# A minibinder against a Paenibacillus DUF4183 protein

A lone phenylalanine sits among aliphatic and polar side chains at the binding site of this target, a DUF4183 domain-containing protein from Paenibacillus. The starting design is a 78-residue minibinder.

Target: MLPTAARYFYMPETDLDLTESAAVAVSQFTNDEGDAVADFSTLGPNSFSNLYINGIIQPGNSYSVNPSELYFPPQSTTIYAGTPIVLETVQLTANVTV

Starting design: SYIELISYEIVELYEDDDGEYYVVFRLAYRRDGSDKIEEIDMEVQLLKDVFELLKKYPDVMQQNMFPAIQNLLQEYLS

The two are predicted to dock like this:
């Protein structure tokens, strides 16, 4: 069974201040086709996400994702307007070796 | 029974003869209610970009992958 991935794109039009948390609704993202997104459909129990802010991969504890939003807990960071944000969801499969 | 993934490390990263990418993780885990730490090796097929990220940023990628690896282990041992 092959691994799969989906990518979701967002670029804020104004600065995104994270000091008191922030959430970006899934409807603000577009997919690889440039279409609006209804949910982050590749989230599942065997999945993980990669988040890129300005092309820099983010540690998993700096954000969370559910099917309806990307959430940033409070942190001393501003994401400036025009910064590309890419969320990638990856579905894994595995074989276990004993 | 419930399985708790404690930690895991990269044992091997490789590309096979067909050009497919893999990682072998050594997982340390505990069954719910037990003090004993058990180990198992898990092979995961990866997309090329994930393979390259795991090579370049192993700590960040292992942090990001942890919940998926936890769930895969739970499914296997259940």
């Amino acid at each position: 069974m092959l691994p799969t991935a989906a990518r979701y794109f967002y670029m804020p039009e104004t600065d995104l201040d994270l000091t008191e948390s922030a959430a970006v609704a899934v409807s603000q993202f577009t997919n690889d086709e440039g279409d609006a997104v209804a949910d982050f459909s590749t989230l599942g129990p065997n999945s993980f996400s990669n988040l890129y802010i300005n092309g820099i991969i983010q540690p998993g504890n700096s954000y969370s994702v559910n099917p309806s939003e990307l959430y940033f807990p409070p942190q001393s960071t501003t994401i400036y307007a025009g910064t590309p944000i890419v969320l990638e969801t990856v579905q894994l499969t595995a074989n276990v070796t004993v | 029974s419930y399985i708790e993934l404690i930690s895991y490390e990269i044992v091997e990263l490789y590309e096979d003869d067909d050009g497919e990418y893999y990682v072998v993780f050594r997982l340390a885990y505990r069954r719910d209610g037990s003090d004993k730490i058990e180990e198992i090796d898990m092979e995961v097929q990866l997309l090329k970009d994930v393979f390259e990220l795991l090579k370049k940023y192993p700590d960040v990628m292992q942090q990001n992958m942890f919940p998926a690896i936890q769930n895969l282990l739970q499914e296997y041992l259940s």

All structures are computed, and every change in binding reflects a model's assessment of the interface, not a measurement.

The binder's third strand pairs with the target's N95 and T97. Its first helix lies near target V90, E88 and I57, and its second crosses the phenylalanine, F48. Each trial is compared with the baseline, the best design so far, which begins as the starting design.

## Trial 1: N64S+M65F

The N64S+M65F variant is predicted to bind far less avidly than the baseline. In the second helix, N64 hydrogen-bonds to target N50 and the G60 backbone, while M65 rests against F48. Serine may be too short and phenylalanine too rigid, but the variant cannot be placed reliably, so its contacts are unknown.

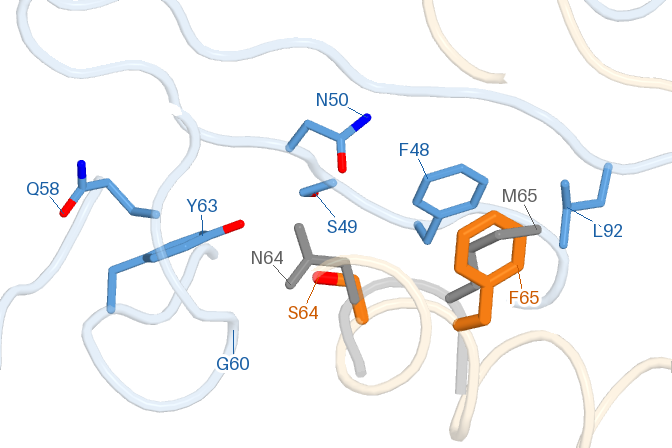
N64S+M65F near target F48, N50 and G60, with old side chains gray, new ones orange and target residues blue. Only one of the repeated predictions is pictured each time, with dashes for its possible hydrogen bonds; the description keeps to bonds found in a majority of the models.

## Trial 2: V50W+E75N

In silico, V50W+E75N lowers affinity sharply. In the first helix, V50 touches target F48 and V90. Tryptophan keeps V90, leaves F48, reaches P3 and A5, and hydrogen-bonds to E88. The binder's L47 loses target T4 and A5, suggesting that the large ring displaces it. In the second helix, the shorter N75 gives up the hydrogen bond to target N46.

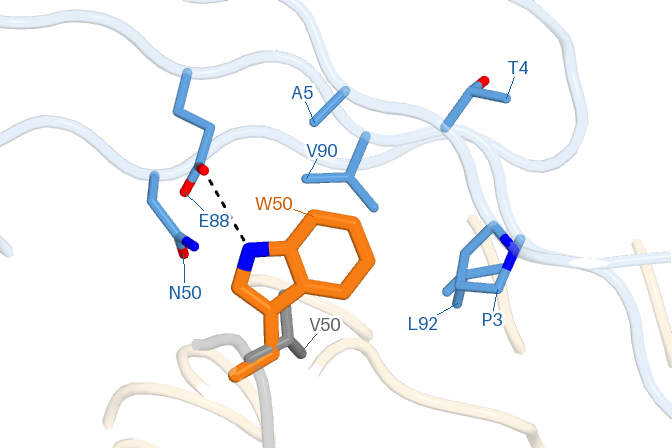
V50W near target P3, A5, E88 and V90.

## Trial 3: Q63R+A68I

Set against the baseline, Q63R+A68I is predicted to be a much weaker binder. Both positions are in the second helix: Q63 hydrogen-bonds to the target's G60 backbone, and A68 nestles against N46, S47 and F48. Isoleucine may crowd that close approach, though no dependable complex emerges to show it.

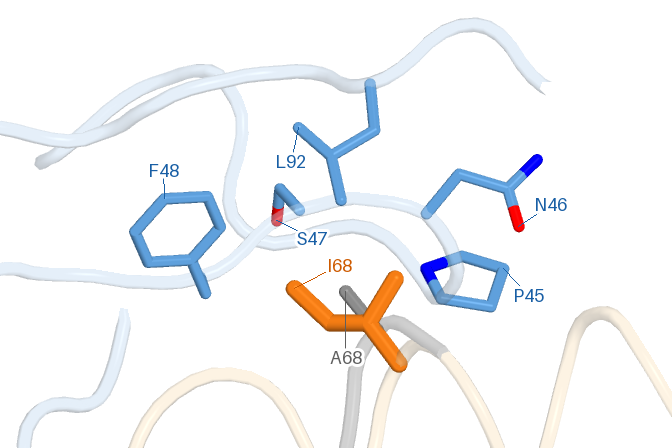
A68I near target N46, S47 and F48.

## Trial 4: D41V+A68N

Next to the baseline, D41V+A68N is expected to bind far worse. D41 pairs with target T97 through its backbone, which valine could in principle also do. Asparagine puts a larger, polar group against the target's N46–F48 stretch. The binding arrangement is too uncertain to separate their effects.

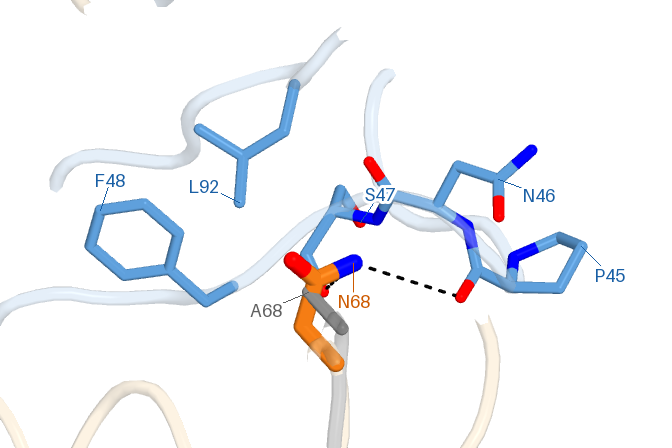
A68N beside target N46, S47 and F48.

## Trial 5: L47I+A68V

With L47I+A68V, the binder's modelled hold is weaker. The loop residue L47 covers target P3, T4 and A5, whereas isoleucine, branching nearer the backbone, keeps only P3. V68 retains alanine's contacts and adds target L92, but the binder's L72 loses A94. Either the reduced coverage or a nudged helix could be responsible.

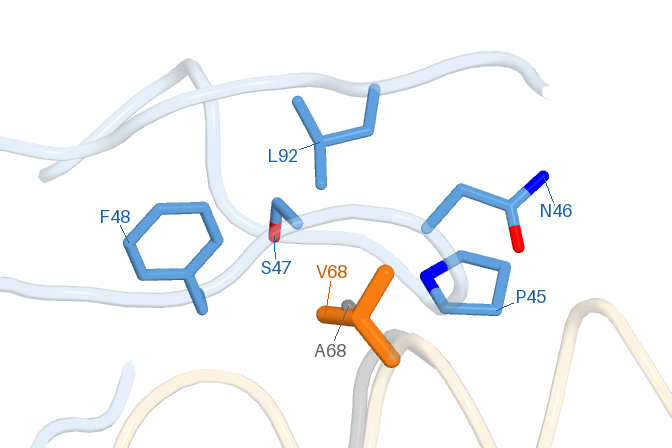
A68V near target N46, S47, F48 and L92.

## Trial 6: Q45V+M65K

The Q45V+M65K variant is expected to bind much less avidly than the baseline. Q45, in the third strand, lies against target P3, and M65 against F48. Valine shortens the first side chain, and lysine brings a charge to an aromatic surface, a plausible penalty. The model cannot settle on a placement.

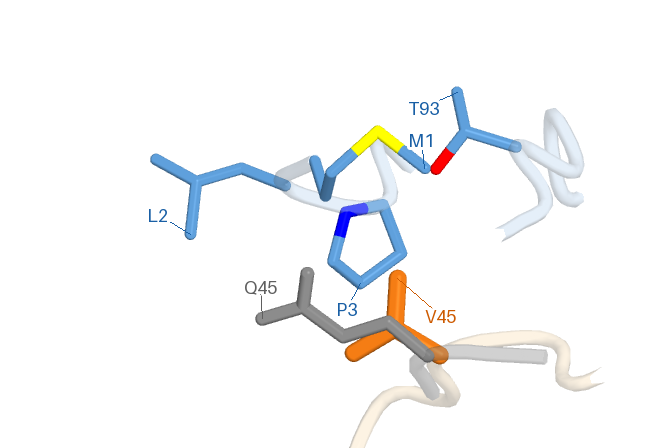
Q45V near target L2, P3 and T93.

## Trial 7: M61Y+I69Y

Computed affinity falls steeply with M61Y+I69Y. In the second helix, the flexible M61 fits against target F48 and N50, while I69 only grazes L92. The stiff tyrosine rings may not fit here, but there is no trustworthy complex to inspect.

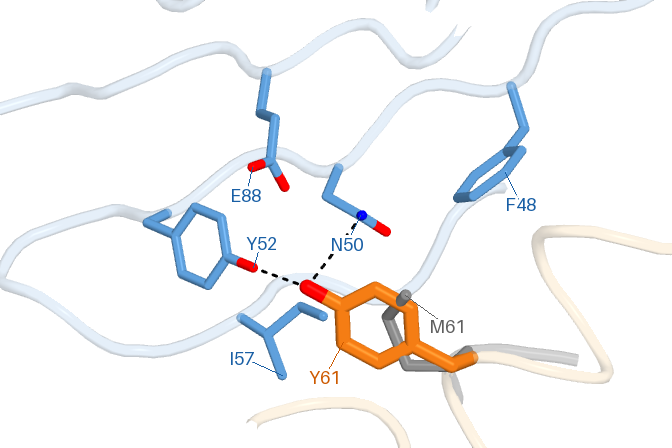
M61Y near target F48, N50 and Y52.

## Trial 8: V60R+Y76M

V60R+Y76M is modelled as a weaker binder than the baseline. These positions lie at opposite ends of the second helix. Arginine extends valine's contact with target I57 to Q58 and P59, and methionine keeps tyrosine's contact with V96. The binder's L53 loses I57, so the longer reach may come at the expense of existing hydrophobic packing.

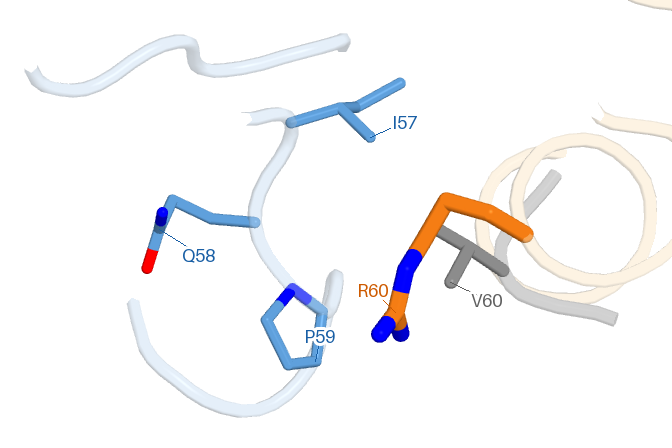
V60R near target I57, Q58 and P59.

## Trial 9: D18Y+Q45F

Next to the baseline, D18Y+Q45F is predicted to bind about equally well. Loop position 18 makes no lasting target contact with either residue. F45 keeps target P3, adds N95 and forms a backbone hydrogen bond with T93, while the binder's M65 gains L92. The extra contacts bring no clear benefit, and neither substitution is kept.

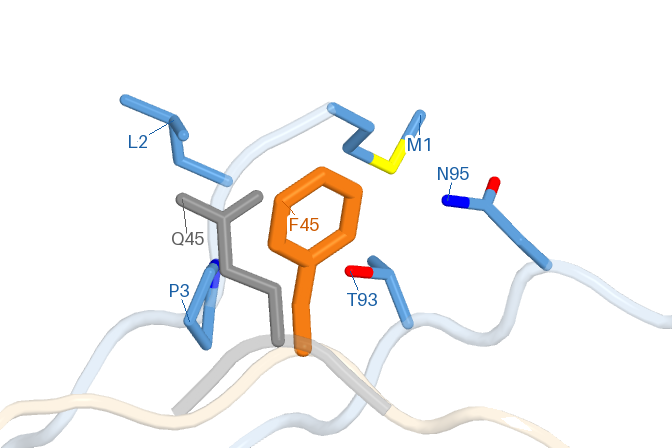
Q45F near target P3, T93 and N95.

## Trial 10: V44M+A68T

With V44M+A68T, the expected hold on the target is far weaker. In the third strand, methionine adds target A94 to valine's contact with L92. T68 hydrogen-bonds to the target's S47 backbone and reaches L92, but loses F48. As with A68V, the binder's L72 leaves A94, hinting that a larger residue at 68 shifts the helix.

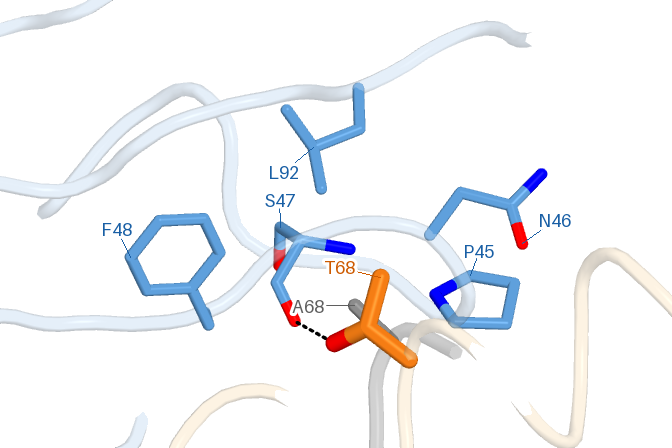
A68T near target S47, F48 and L92.

## Trial 11: V60L+N64K

The V60L+N64K variant is predicted to bind more avidly than the baseline. Leucine moves from target I57 to P59. Lysine keeps a hydrogen bond to N50, lies along N50 and G60, and replaces the bond to G60 with bonds to Y63 and the S49 and Q58 backbones. Its long chain and terminal amine seem suited to this oxygen-rich patch, although leucine may share the credit.

The binder's M61 loses target N50 and A68 loses F48. Both substitutions enter the baseline.

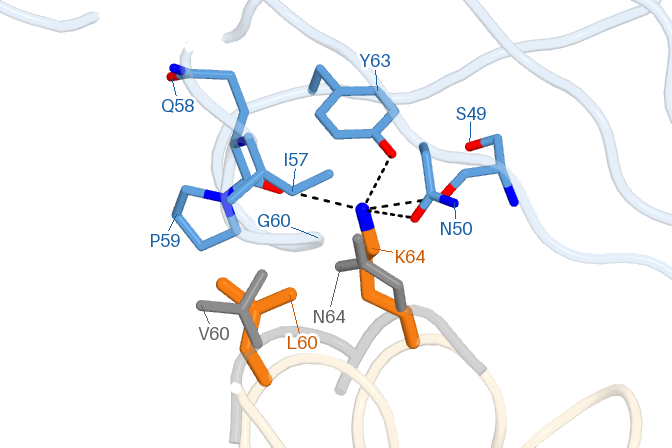
V60L+N64K near target S49, N50, Q58, P59 and Y63.

## Trial 12: I40A+D49H

In silico, I40A+D49H improves affinity over the new baseline. In the first helix, D49 sits close to the like-charged target E88. Histidine touches E88 and hydrogen-bonds to it, plausibly turning repulsion into attraction. In the third strand, alanine trades isoleucine's contact with target V96 for V98. The binder's L72 gains L92, and V50 loses F48. Both substitutions are carried forward.

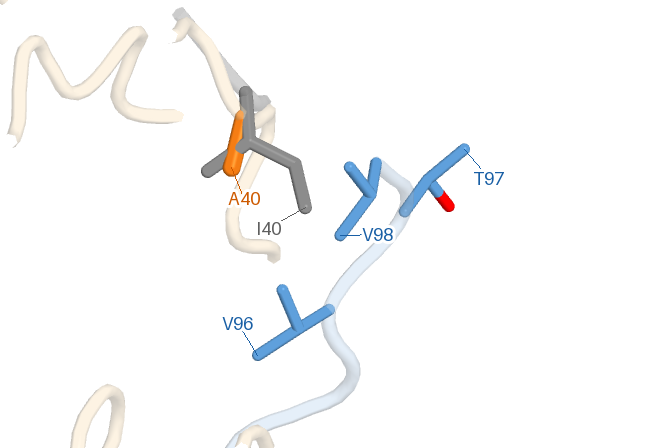
I40A near target V96, T97 and V98.

## Trial 13: D41L+Y76A

Set against the baseline, D41L+Y76A is a stronger predicted binder. Position 41 keeps its backbone pairing with target T97. A76 still touches V96 but lacks the hydrogen bond that tyrosine makes to its backbone in the baseline. The binder's K64 gains packing with N50 and loses its S49 bond.

These contacts do not explain the gain, though leucine may favor the strand more than aspartate does, and alanine suits a helix. The pair joins the baseline.

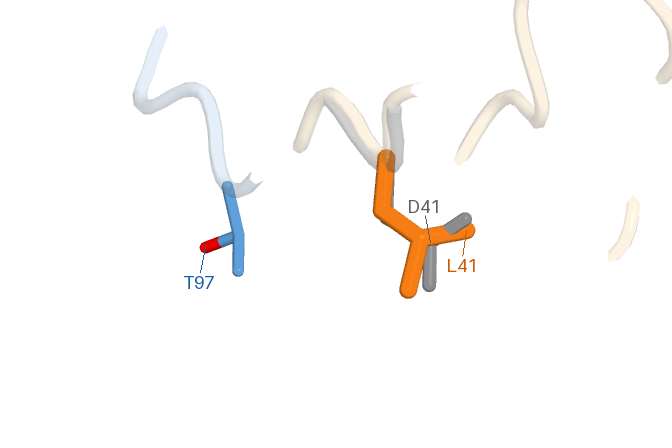
D41L beside target T97.

## Trial 14: L46V+L73P

Next to the baseline, L46V+L73P is computed to bind far worse. The loop residue L46 skims target P3 and L92, and valine skims only P3. Proline loses L73's faint contact with V96 and, lacking an amide hydrogen, probably distorts the second helix. Farther away, the binder's L47 loses A5, and K64 exchanges its N50 bond and G60 contact for bonds to S49 and Y63.

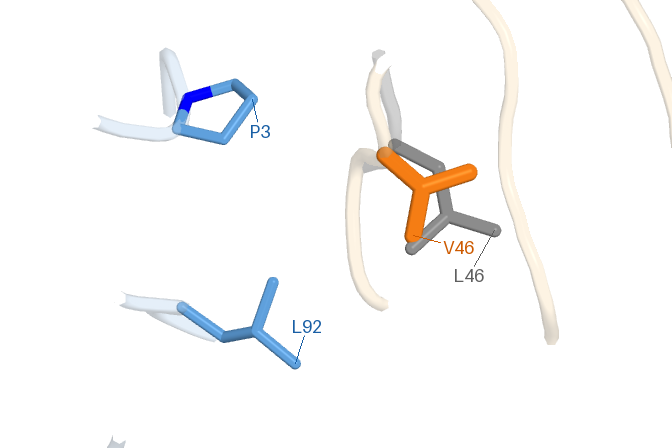
L46V near target P3 and L92.

## Trial 15: L46F+L47A

With L46F+L47A, the predicted hold is weaker. Phenylalanine makes firmer contact with target L92, but alanine only brushes P3, where leucine covers P3, T4 and A5. The binder's V50 also loses V90. As with L47I, uncovering the target's N-terminal segment is a likely cost.

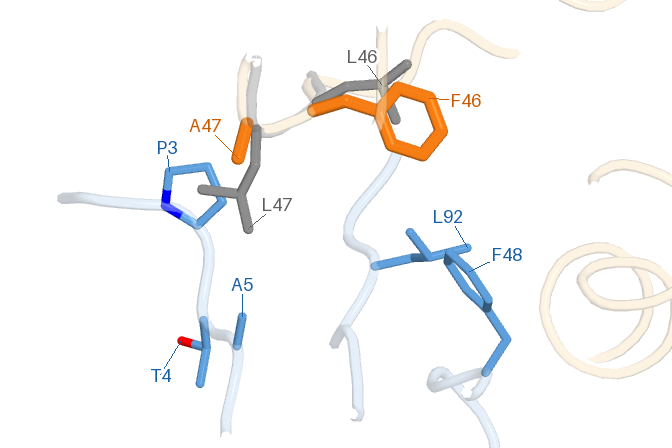
L46F+L47A near target P3, T4, A5 and L92.

## Trial 16: A40K+L46M

The A40K+L46M variant is predicted to bind less avidly than the baseline. Lysine shifts position 40 from target V98 back to V96, and methionine settles against L92. The binder's K64 regains its S49 bond. A charge beside the target's valines may be unfavorable, but the contacts show no clear cause.

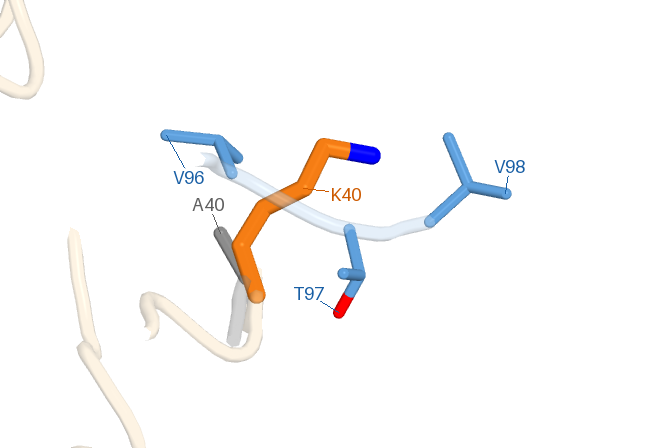
A40K near target V96, T97 and V98.

## Trial 17: Y57F+L72F

Modelled affinity declines with Y57F+L72F. Loop position 57 still touches target I57, and F72 keeps leucine's contacts with N46, L92, T93 and A94. The binder's K64 rearranges, gaining S49, P59 and Y63 while losing its packing with N50. With both substituted positions keeping their partners, the decline has no obvious source.

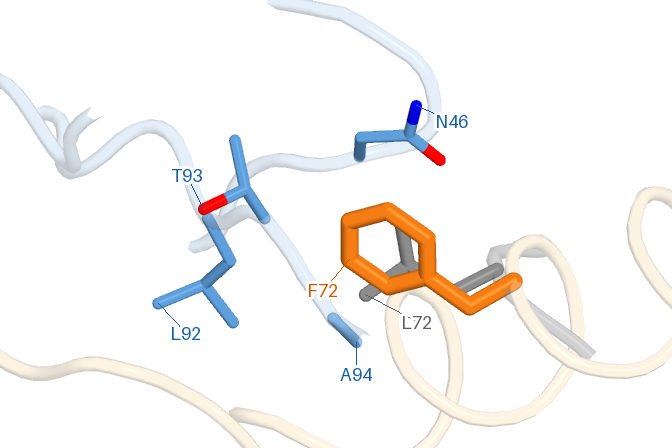
L72F near target N46, L92, T93 and A94.

## Trial 18: V24I+N71G

V24I+N71G is expected to be a weaker binder than the baseline. Position 24, in the second strand, has no consistent target contact either way. N71 lies against target P45 and hydrogen-bonds to N46, whereas glycine hardly reaches either and may loosen the helix. The binder's L72 gains a backbone bond to N46, but L47 loses A5 and L53 loses I57.

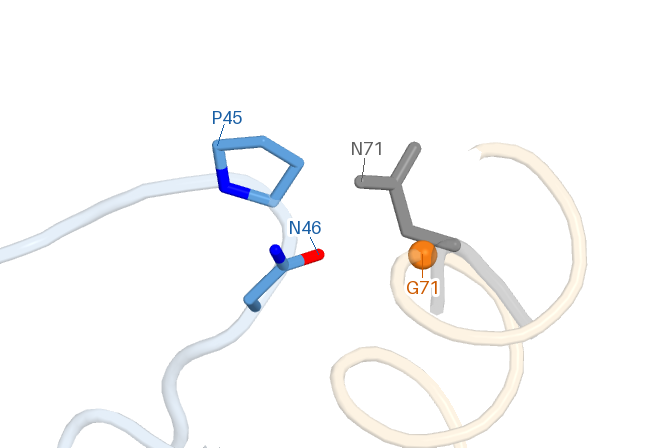
N71G near target P45 and N46.

## Trial 19: L41N+N71G

Next to the baseline, L41N+N71G is predicted to bind worse. N41 preserves the backbone pairing with target T97. Glycine again gives up most contact with P45 and N46, while the binder's L72 bonds to N46 and L53 loses I57. The repeated pattern points toward N71G, although it is never tried alone.

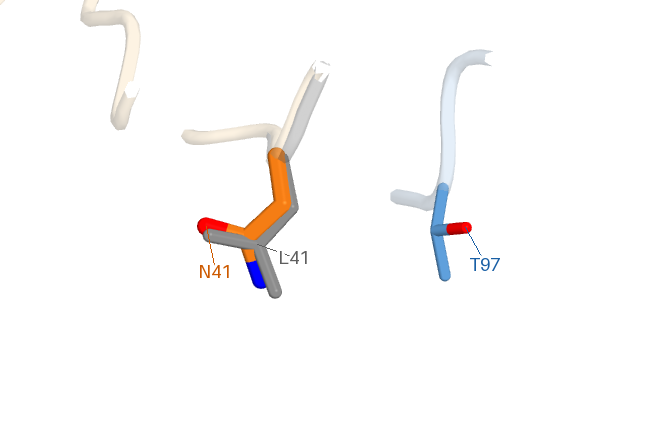
L41N beside target T97.

## The final design

The best design is the baseline from trial 13, carrying I40A+D41L+D49H+V60L+N64K+Y76A. Its interface is modelled with confidence, and it is predicted to bind far better than the starting design.

Final design: SYIELISYEIVELYEDDDGEYYVVFRLAYRRDGSDKIEEALMEVQLLKHVFELLKKYPDLMQQKMFPAIQNLLQEALS

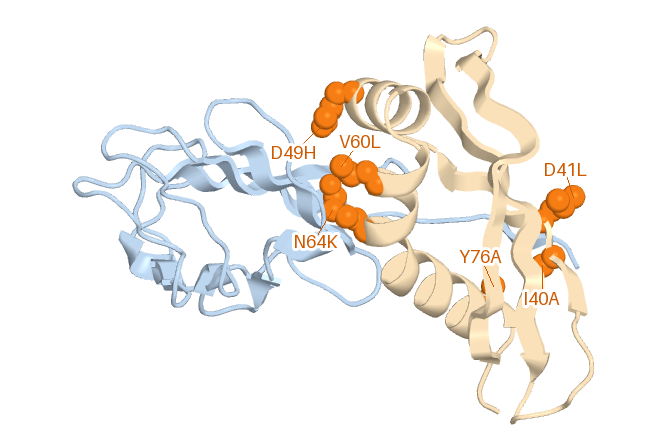
The final complex, with the target pale blue, the binder pale orange and side chains that differ from the start as orange spheres.

## What this target wants

Every trial changes a pair of residues, so preferences at single positions are inferences. The predictions favor a binder strand whose backbone at 41 and 43 pairs with target T97 and N95, with hydrophobic M42 and V44 covering V96, A94 and L92. Leucine appears to suit position 41, and alanine suffices at the peripheral positions 40 and 76.

They also favor nonpolar coverage of the target: binder L47 over P3–A5, a compact V50 on V90, L53 and Y57 on I57, L60 on P59, flexible methionines at 61 and 65 on F48, and L72 across L92–A94. The favored polar partners are histidine at 49 facing target E88, lysine at 64 reaching N50 and nearby backbone oxygens, and N71 and E75 bonding to N46.

The predictions argue against anything larger than alanine at binder position 68, an acid facing target E88, bulky rings at 50, 61 or 65, a charge at 65, less reach at 47, and glycine or proline in the second helix. Additional contacts alone do not reliably improve predicted binding, especially when existing ones are displaced.